# Substitutions in a helical minibinder against a Streptomyces histidine phosphatase family protein

The target is a histidine phosphatase family protein from Streptomyces.

Target sequence: MTHRVLLLAPALSASHREARFDDGSGLDPAGVRAAREAASGVPGAEQVWCSPSARCRETARVLGLDAVEVAAWGGLDVGRWRGETLADVGAREPEAVAAWLADPGAAPHGGESVRALCDRVERWLRECADLSGRTVAVVEPEVVRAVVVRVLGAPEGAFWRVDVAPLAGVEISGRGGRWNLRVG

Starting binder, 64 residues: MSLSEEARRLLMTAILYRAVGNGPYDEDYRETAKRFREALDELKKEDPELYEKYDKIAKEYLFL

In silico complex, binder last:
């Protein structure tokens, strides 16, 4: 039995439009419109899941999905950078930003490292590999990055090479504890 | 602020816009990237080794 998962990134949020680390704000009006336009393209699914954030919950709702929250898909905990503008963090803490980019185990903000995020996403993938049918999951962009890295067995630095646009989709398929990335 | 400090801060800010923010579609990103390129061009004259380091990082994360 094969488990097919369509991972969807959230629509544009107010914090994302304002160039801030996520602060729990929901979608902005442009994000809502884009999600409405995307809704007809979302396939039917036996399971519908989402990350617990406002942007992911609201995206699922606007897409017409009745999603169950999955705590393991919480966004990367960025500690003291939460809600800060990207400009302020880059200007104030350039050495910390450089360490964060270069070392997947670093958590200069006091929160969660990229490696820790990848580990909890991989554990979840192993736990749900024996399900079957189709899942649609609205998840944080950094969760999409982590899934791609761990499904491919890539070095963790590849996290920064996975670009995830609002409402972008990635499909994976799993059987017997193994996942494949599907292109196309 | 020294040229090297300015270049470093602009680089890291541009990378955050690219990696976490809205990237090329953000006017603040485009302005930051422009200022970084100007600082990088001047840095090449003053500290070629640091220029090479920041240029490599920029190519990897910003596609400049």
């Amino acid at each position: 039995m094969t488990h097919r998962v369509l991972l969807l990134a959230p629509a544009l949020s107010a914090s994302h439009r304002e160039a801030r680390f996520d602060d729990g704000s929901g979608l902005d009006p442009a994000g809502v419109r884009a999600a409405r336009e995307a809704a007809s393209g979302v396939p039917g699914a036996e399971q519908v899941w989402c990350s617990p954030s406002a942007r992911c919950r609201e995206t699922a709702r606007v897409l017409g999905l009745d999603a169950v929250e999955v705590a393991a898909w919480g966004g990367l905990d960025v500690g003291r950078w939460r809600g800060e503008t990207l400009a302020d963090v880059g200007a104030r803490e350039p050495e910390a930003v450089a360490a964060w980019l270069a070392d997947p185990g670093a958590a200069p903000h006091g929160g969660e490292s990229v490696r820790a995020l990848c580990d909890r996403v991989e554990r979840w993938l192993r736990e749900c590999a024996d399900l079957s049918g189709r899942t649609v999951a609205v998840v944080e962009p950094e969760v999409v990055r982590a899934v791609v890295v761990r499904v491919l067995g890539a070095p963790e630095g590849a996290f920064w090479r996975v670009d995830v646009a609002p409402l972008a989709g990635v499909e994976i398929s799993g059987r017997g504890g193994r996942w494949n990335l599907r292109v196309g | 602020m020294s040229l090297s400090e300015e270049a470093r801060r602009l680089l890291m800010t541009a990378i955050l816009y690219r990696a976490v923010g809205n990237g090329p579609y953000d006017e603040d990103y485009r302005e930051t990237a422009k200022r970084f390129r100007e600082a990088l061009d001047e840095l090449k004259k003053e500290d070629p080794e640091l220029y090479e380091k920041y240029d490599k990082i920029a190519k990897e994360y910003l596609f400049l």

The structures are computed models, and every effect on binding is a computational call drawn from how a structure prediction model scored the interface; nothing was measured, and whether any of these designs binds is unknown.

## The end of helix 1 and the C-terminal tail

The first mutant combined V20Y and F63Y. Binder Val20, at the end of helix 1, packed against target Phe21, Leu86 and Trp100, while Phe63, in the tail, made only marginal contact with target Asp163. The likely effect of V20Y plus F63Y was that binding got neither stronger nor weaker, so the starting binder remained the working design. In the model, Tyr20 kept Phe21 and Leu86 but lost Trp100, and Tyr63 hydrogen-bonded to Asp163. These changes may have offset each other.

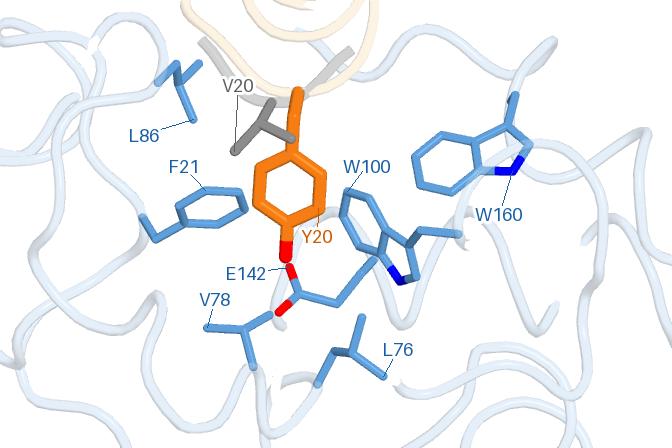
V20Y beside target residues Phe21, Leu86, Trp100 and Trp160, with the old side chain in gray, the new one in orange and the target in blue. In every panel, a dashed line is a polar contact in that particular model; the text follows the consensus of the predictions, so the two can differ.

## The core of helix 1 and Tyr61

The next mutant carried T13V, R18P and Y61A. On helix 1, Thr13 touched target Ala87 and Arg18 formed a salt bridge with target Asp163. On helix 3, the Tyr61 side chain hydrogen-bonded to the backbone of target Leu101 and packed on Leu101 and Trp160. Probably, the three mutations together left the binder holding the target far less tightly, and they were dropped. The model gave no trustworthy placement, so no new contacts can be read. Proline fits poorly within a helix, which may have contributed.

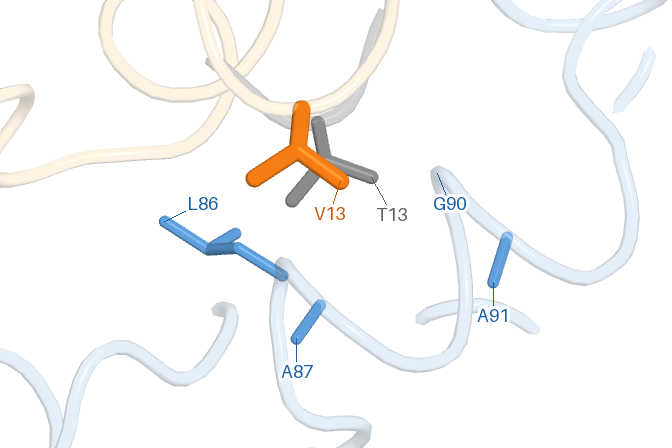
T13V, laid onto the earlier design's pose, near target Leu86, Ala87, Gly90 and Ala91.

L16N and Y61D were then tried together. Leu16 sat among target Leu86, Val89, Val97 and Trp100; Tyr61 held Leu101 and Trp160 as before. With both mutations installed, the binder was predicted to prove greatly inferior, and the working design stood. Its placement on the target was again unreliable. A likely reason is that asparagine put a polar group where the target offers mostly nonpolar side chains.

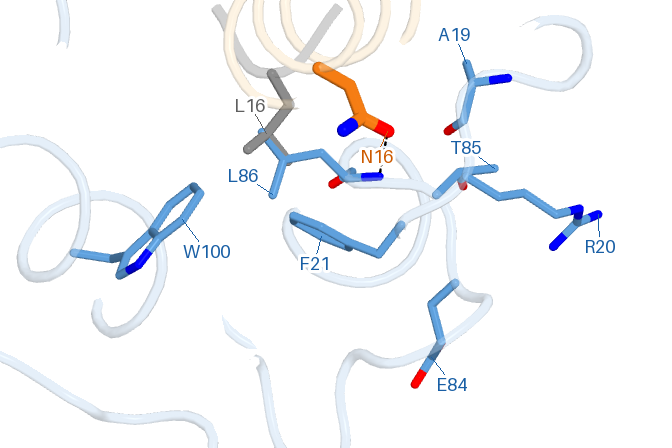
L16N near target Phe21, Leu86 and Trp100.

T13Y was paired with R18P, replacing the Thr13 contact with Ala87 and the Arg18 salt bridge to Asp163. The pair was predicted to render the binder far less potent at binding the target, and neither mutation was kept. No dependable interface emerged to show what Tyr13 would touch. As before, proline at position 18 may have disturbed the helix, but the effect of Tyr13 was not isolated.

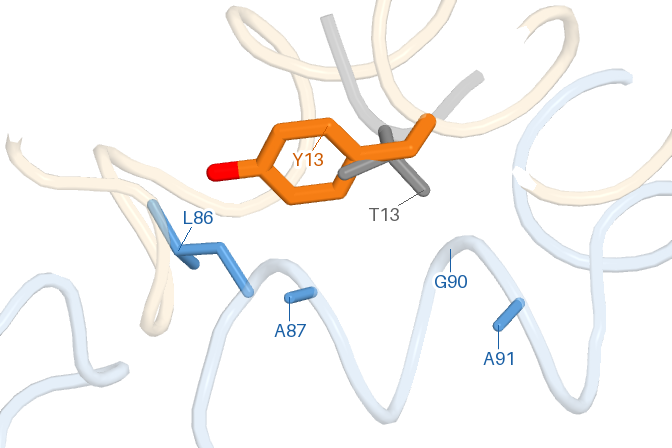
T13Y, laid onto the earlier design's pose, near target Leu86, Ala87, Gly90 and Ala91.

Another mutant joined R9K, L16R and R18L. The Arg9 side chain hydrogen-bonded to the backbone of target Ala91 and packed on that residue; Leu16 filled its nonpolar site, and Arg18 paired with Asp163. The likely effect of the trio was that binding got much weaker, so the working design was unchanged. The modelled pose was too uncertain to assign contacts. The charge of Arg16 would be poorly suited to nonpolar neighbors, which is one plausible cause.

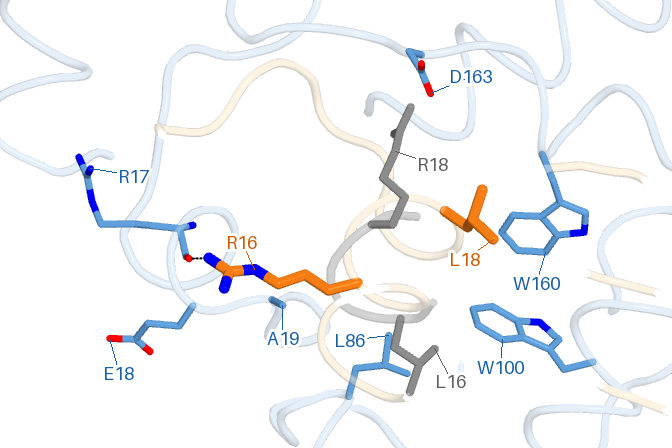
L16R and R18L near target Leu86, Trp100, Trp160 and Asp163.

R9T, M12I and L16K followed. Arg9 held Ala91, Met12 packed on target Pro94, Val97 and Ala98, and Leu16 again occupied the site around Leu86 and Trp100. Probably, this combination left the binder binding the target far less tightly, and it was set aside. The model could not settle on an interface. Lysine at position 16 raised the same likely problem of a charge facing nonpolar side chains, though the other two mutations may share the blame.

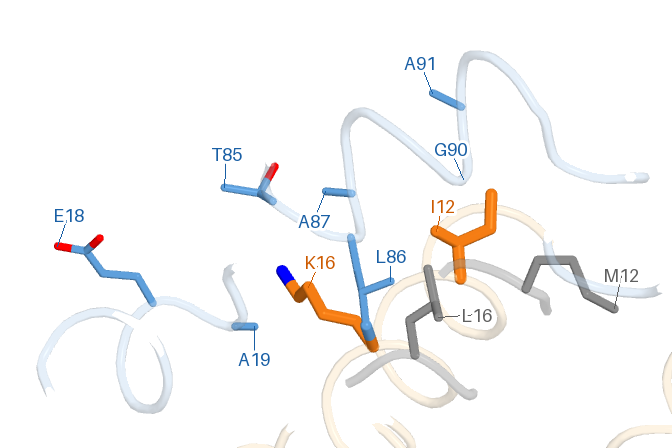
L16K and M12I near target Leu86, Ala87, Gly90 and Ala91.

## The Glu95 and Ala87–Ala91 surfaces

R8E and I15T were made together. Arg8 packed on target Pro94 and Glu95 and formed a salt bridge with Glu95; Ile15 packed on target Leu101. With these mutations installed, the binder was predicted to prove superior, and the mutant became the working design. Glu8 retained only Pro94, Thr15 still met Leu101, and binder Glu60 gained a salt bridge with target Arg161. That new charge pairing may have compensated for the one lost, but the separate effects are unknown.

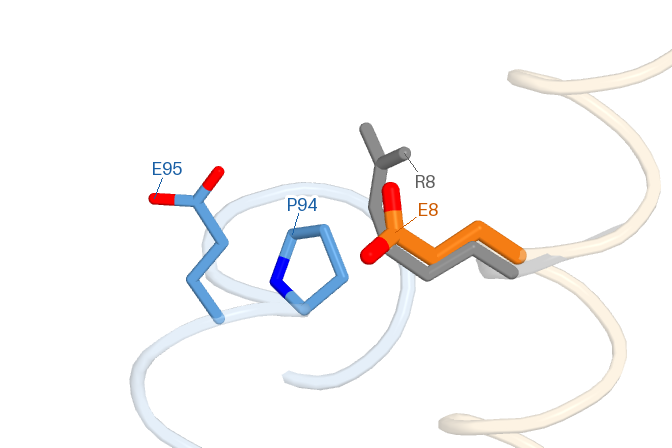
R8E near target Pro94 and Glu95.

T13I, A19N and K45T were added next. Thr13 touched Ala87; Ala19 used its backbone to hydrogen-bond to target Arg145 and packed on Trp160; Lys45 had no steady target contact. The three mutations were predicted to render the binder far more potent at binding the target, and all were carried forward. Ile13 reached Gly90 and Ala91 as well as Ala87, and Met12 also met Gly90. Asn19 kept the Ala19 contacts, and Thr45 remained off the interface. Glu8 now lay near the like-charged Glu95. The larger nonpolar side chain at position 13 is a likely contributor, not a proven sole cause.

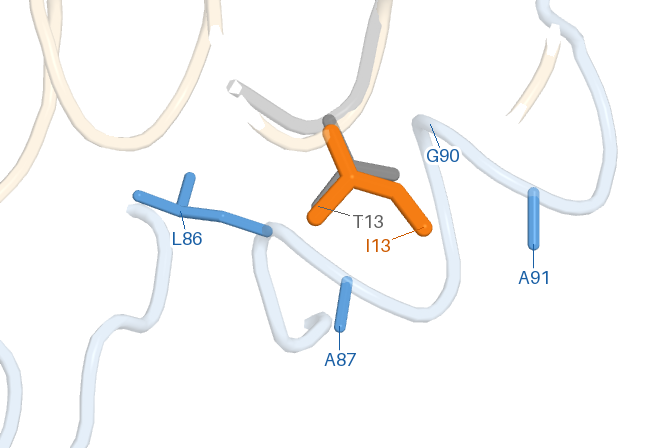
T13I near target Leu86, Ala87, Gly90 and Ala91.

## The loop facing His16

R9H and N22T were tested on this new working design. Arg9 held Ala91, while the loop residue Asn22 hydrogen-bonded through its side chain to both the backbone and the side chain of target His16. The likely effect of the pair was that binding got much weaker, and the working design stayed in place. No reliable new contacts were available. Threonine is shorter than asparagine and might not have preserved the His16 bonds, but R9H could also have mattered.

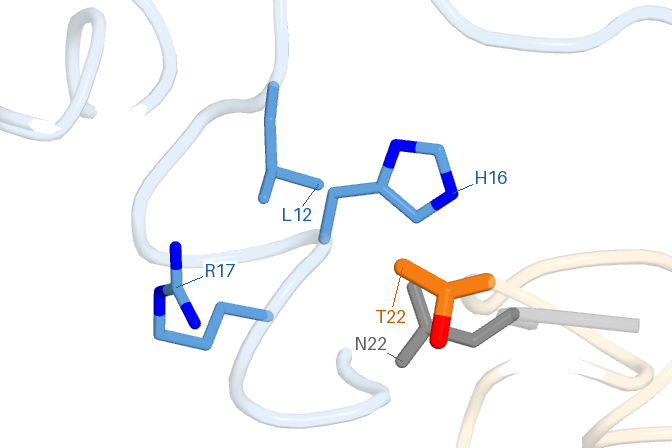
N22T near target Leu12, His16 and Arg17.

T15L, N19Q and G21Y came together. Thr15 packed on Leu101, Asn19 met Arg145 and Trp160, and Gly21 formed a backbone hydrogen bond to His16. Probably, the trio left the binder binding the target less tightly, so it was not adopted. Leu15 kept Leu101; Gln19 kept its contacts and added Leu101; Tyr21 kept the His16 bond and packed on His16 and Ala19. However, Tyr61 lost both its hydrogen bond and its packing at Leu101, a possible cost of fitting larger side chains nearby.

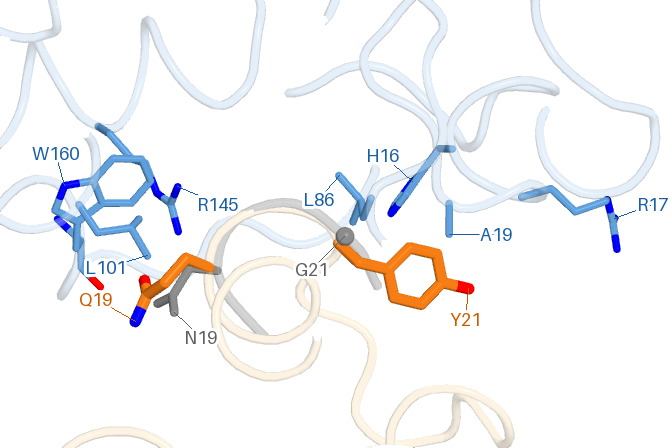
G21Y and N19Q near target His16, Ala19, Leu101, Arg145 and Trp160.

The following mutant contained M12F, I13F and N22E. Met12 packed on Gly90, Pro94, Val97 and Ala98, Ile13 on Ala87, Gly90 and Ala91, and Asn22 bonded to His16. With all three installed, the binder was predicted to prove far inferior, leaving the working design as it was. The model did not support a definite pose. Two bulky aromatic rings may have been too large for this closely packed surface, although N22E was not tested separately.

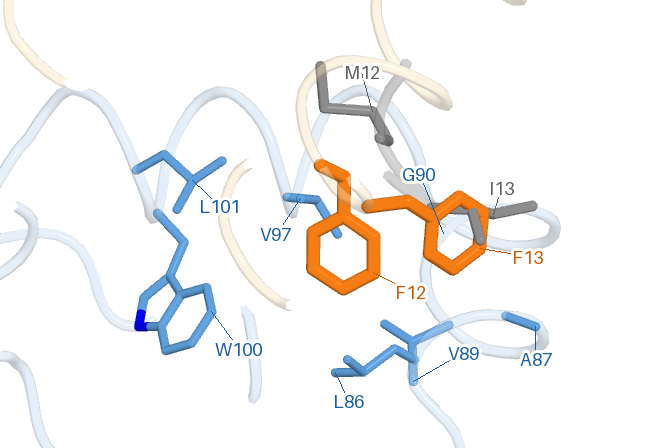
M12F and I13F near target Ala87, Val89, Gly90, Val97 and Trp100.

R9Q and G21L altered the Ala91 and His16 contacts, respectively. Together they were predicted to render the binder less potent at binding the target, and the mutant was passed over. Gln9 preserved the Arg9 contacts. Leu21 lost the backbone bond but packed on His16, Ala19 and Leu86, while Asn22 gained bonds to Arg145 and the backbone of target Val164, plus contact with Asp163. These gains do not explain the weaker prediction; a side chain at position 21 may simply have strained the loop.

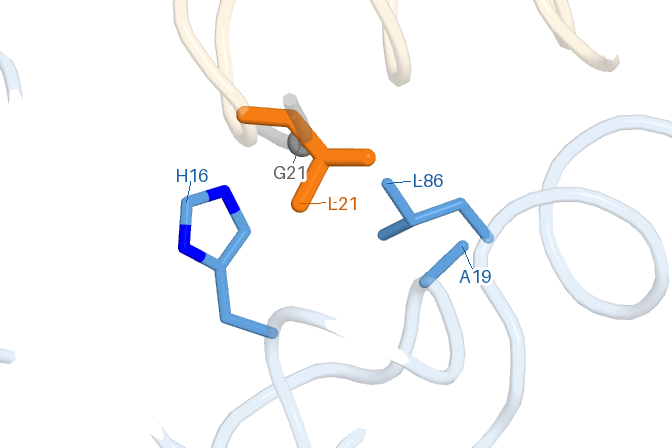
G21L near target His16, Ala19 and Leu86.

## Charged partners on the target

Y17R, R18L and Y61K were combined. Tyr17 packed on target Ala19 and Leu86, Arg18 paired with Asp163, and Tyr61 bonded to the Leu101 backbone and packed on that residue. The likely effect of the three was that binding got much weaker, and the working design was retained. Its interface could not be modelled with confidence. Leucine cannot replace the positive charge opposite Asp163, which is one probable reason among several possible ones.

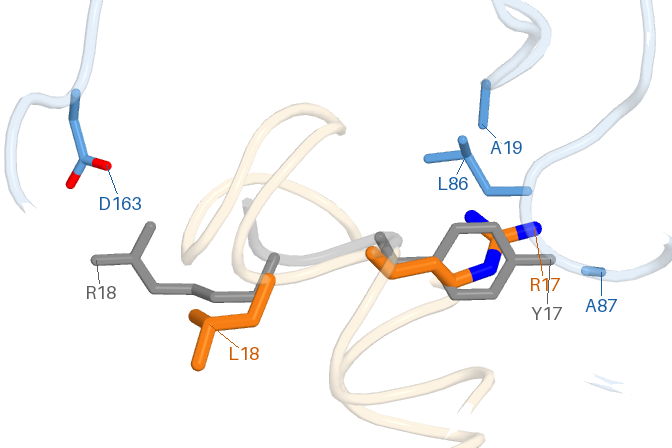
Y17R and R18L near target Ala19, Leu86, Ala87 and Asp163.

E8K was introduced with Y25H and L50A. Glu8 packed on Pro94 but lay close to the like-charged Glu95; Tyr25 and Leu50 had no steady target contact. Probably, the combination left the binder binding the target more tightly, and it became the working design. Lys8 kept Pro94 and formed a salt bridge with Glu95, while His25 and Ala50 stayed off the target. Replacing like charges with opposite ones is a likely reason, though the other mutations were not separated from it.

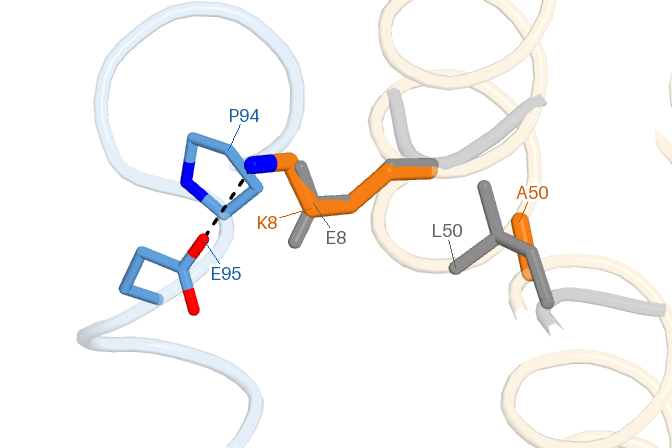
E8K and L50A, with target Pro94 and Glu95.

## From Glu5 to Asp28

R9Q and G21M were placed on the updated design, again affecting the Ala91 contacts and the backbone bond to His16. With both installed, the binder was predicted to prove far inferior, so they were left out. Gln9 kept its contacts, but the whole pose shifted. Met21 lost the backbone bond and packed on His16, Ala19, Arg20 and Leu86 of the target. Val20 lost Phe21 and Trp160, and Asn22 lost its bond to the His16 backbone. The bulk of methionine in place of glycine may have forced the change.

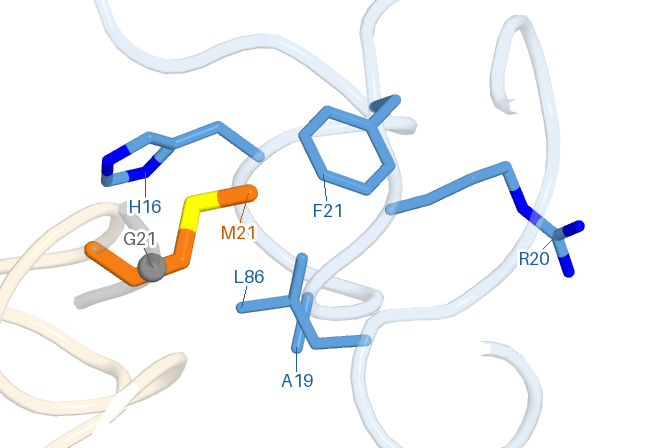
G21M near target His16, Ala19, Arg20, Phe21 and Leu86.

E5K, R9H and N19H formed the next mutant. Glu5 made slight contact with Pro94, Arg9 held Ala91, and Asn19 met Arg145 and Trp160. The trio was predicted to render the binder less potent at binding the target, and the working design did not change. Lys5 made no steady contact. His9 kept Ala91 and added Pro94; His19 kept its contacts and added a bond to the Trp160 backbone. Yet Lys8 lost Pro94 and Glu95, and Glu60 lost Arg161. Losing both salt bridges may have outweighed the local gains.

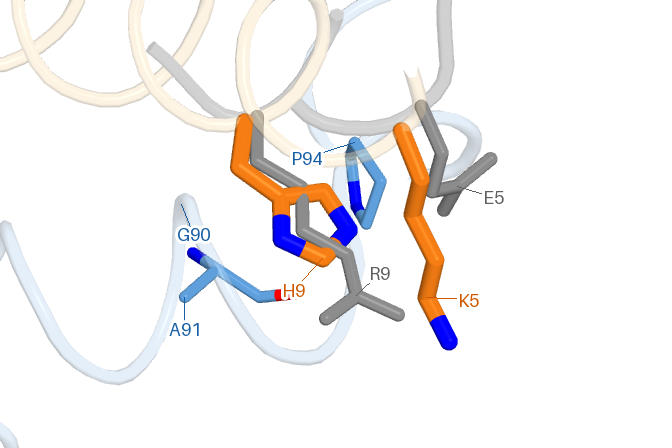
R9H and E5K near target Gly90, Ala91 and Pro94.

L16F, Y17R and R18N then replaced three neighboring residues: Leu16 in its nonpolar site, Tyr17 against Ala19 and Leu86, and Arg18 opposite Asp163. The likely effect was that binding got much weaker, and none of the three was retained. No firm pose was available. Asparagine lacks the charge to pair with Asp163, a plausible contributor, while phenylalanine at position 16 stayed nonpolar but was bulkier.

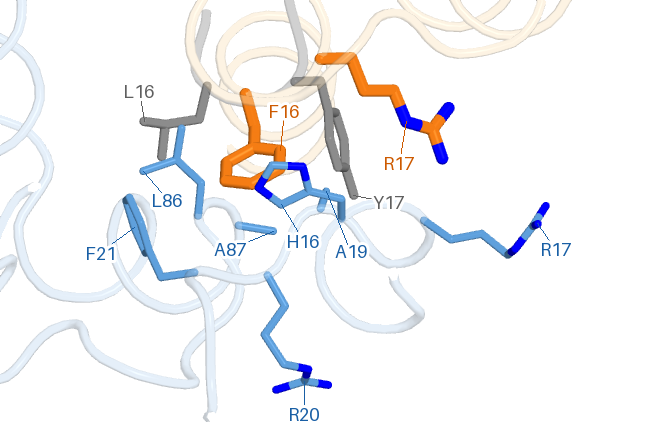
L16F and Y17R near target Ala19, Phe21, Leu86 and Ala87.

K8R, M12L and D28L were also combined. Lys8 held Pro94 and Glu95, Met12 packed on Gly90, Pro94, Val97 and Ala98, and Asp28 only grazed Ala19. Probably, these mutations left the binder binding the target far less tightly, and the working design was kept. Arg8 preserved both contacts, Leu12 lost only Gly90, and Leu28 still grazed Ala19. Val20 gained a backbone bond to His16 and Phe63 packed on Arg161, but Leu16 lost Val89 and Glu60 lost its salt bridge to Arg161. These modest losses do not fully account for so large a predicted drop.

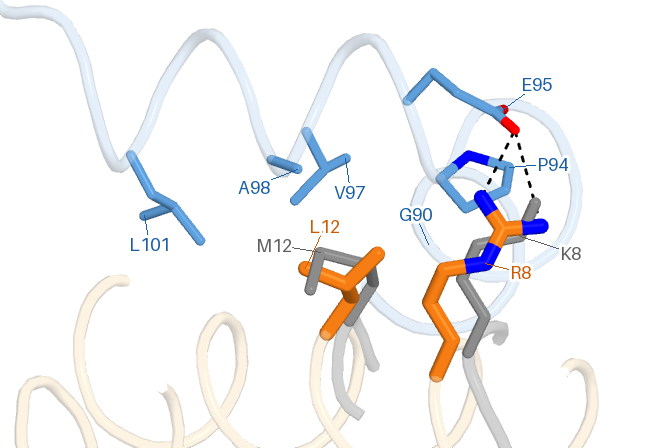
M12L and K8R near target Gly90, Pro94, Glu95, Val97 and Ala98.

## The overall best design

The best design was the mutant that introduced E8K, Y25H and L50A. Relative to the starting binder it carries R8K, T13I, I15T, A19N, Y25H, K45T and L50A, and its predicted binding is far stronger.

Final binder: MSLSEEAKRLLMIATLYRNVGNGPHDEDYRETAKRFREALDELKTEDPEAYEKYDKIAKEYLFL

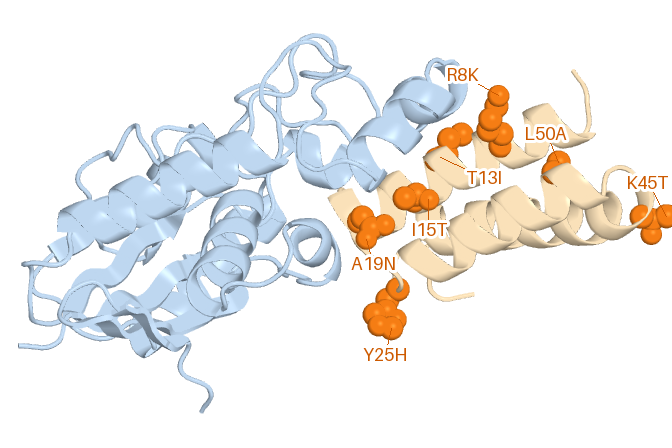
The whole final complex, with the target in pale blue, the binder in pale orange and the side chains that differ from the start as orange spheres.

## What this target wants from a binder

The predictions favor a helix whose nonpolar face carries Leu16 against Leu86, Val89, Val97 and Trp100, with Met12 and Ile13 covering the surface from Ala87 to Ala98. Polar, charged or bulkier replacements at position 16 appeared only in mutants predicted to be much weaker, as did the alternatives at position 12. Isoleucine at position 13 arrived in a strongly favored combination, so its own share remains uncertain.

Around this core, the predictions favor Arg18 opposite Asp163, Tyr61 at Leu101, and Arg9 at Ala91. Glutamine or histidine at position 9 could keep the Ala91 contacts, yet always in mutants predicted to be weaker. Lysine at position 8 suits Glu95, but glutamate there also appeared in a favored combination, so charge at this position is not decisive alone. Glu60 can add a pairing with Arg161.

At the helix end, Asn19 and Val20 serve well, though tyrosine at position 20 was predicted to be roughly equivalent in its pair. In the loop, the predictions favor a small Gly21 and an Asn22 that can bond to His16. The patterns to avoid are proline at position 18, charge at position 16 and large side chains at position 21. Because the mutations were tested in groups, each of these remains an inference rather than an isolated effect.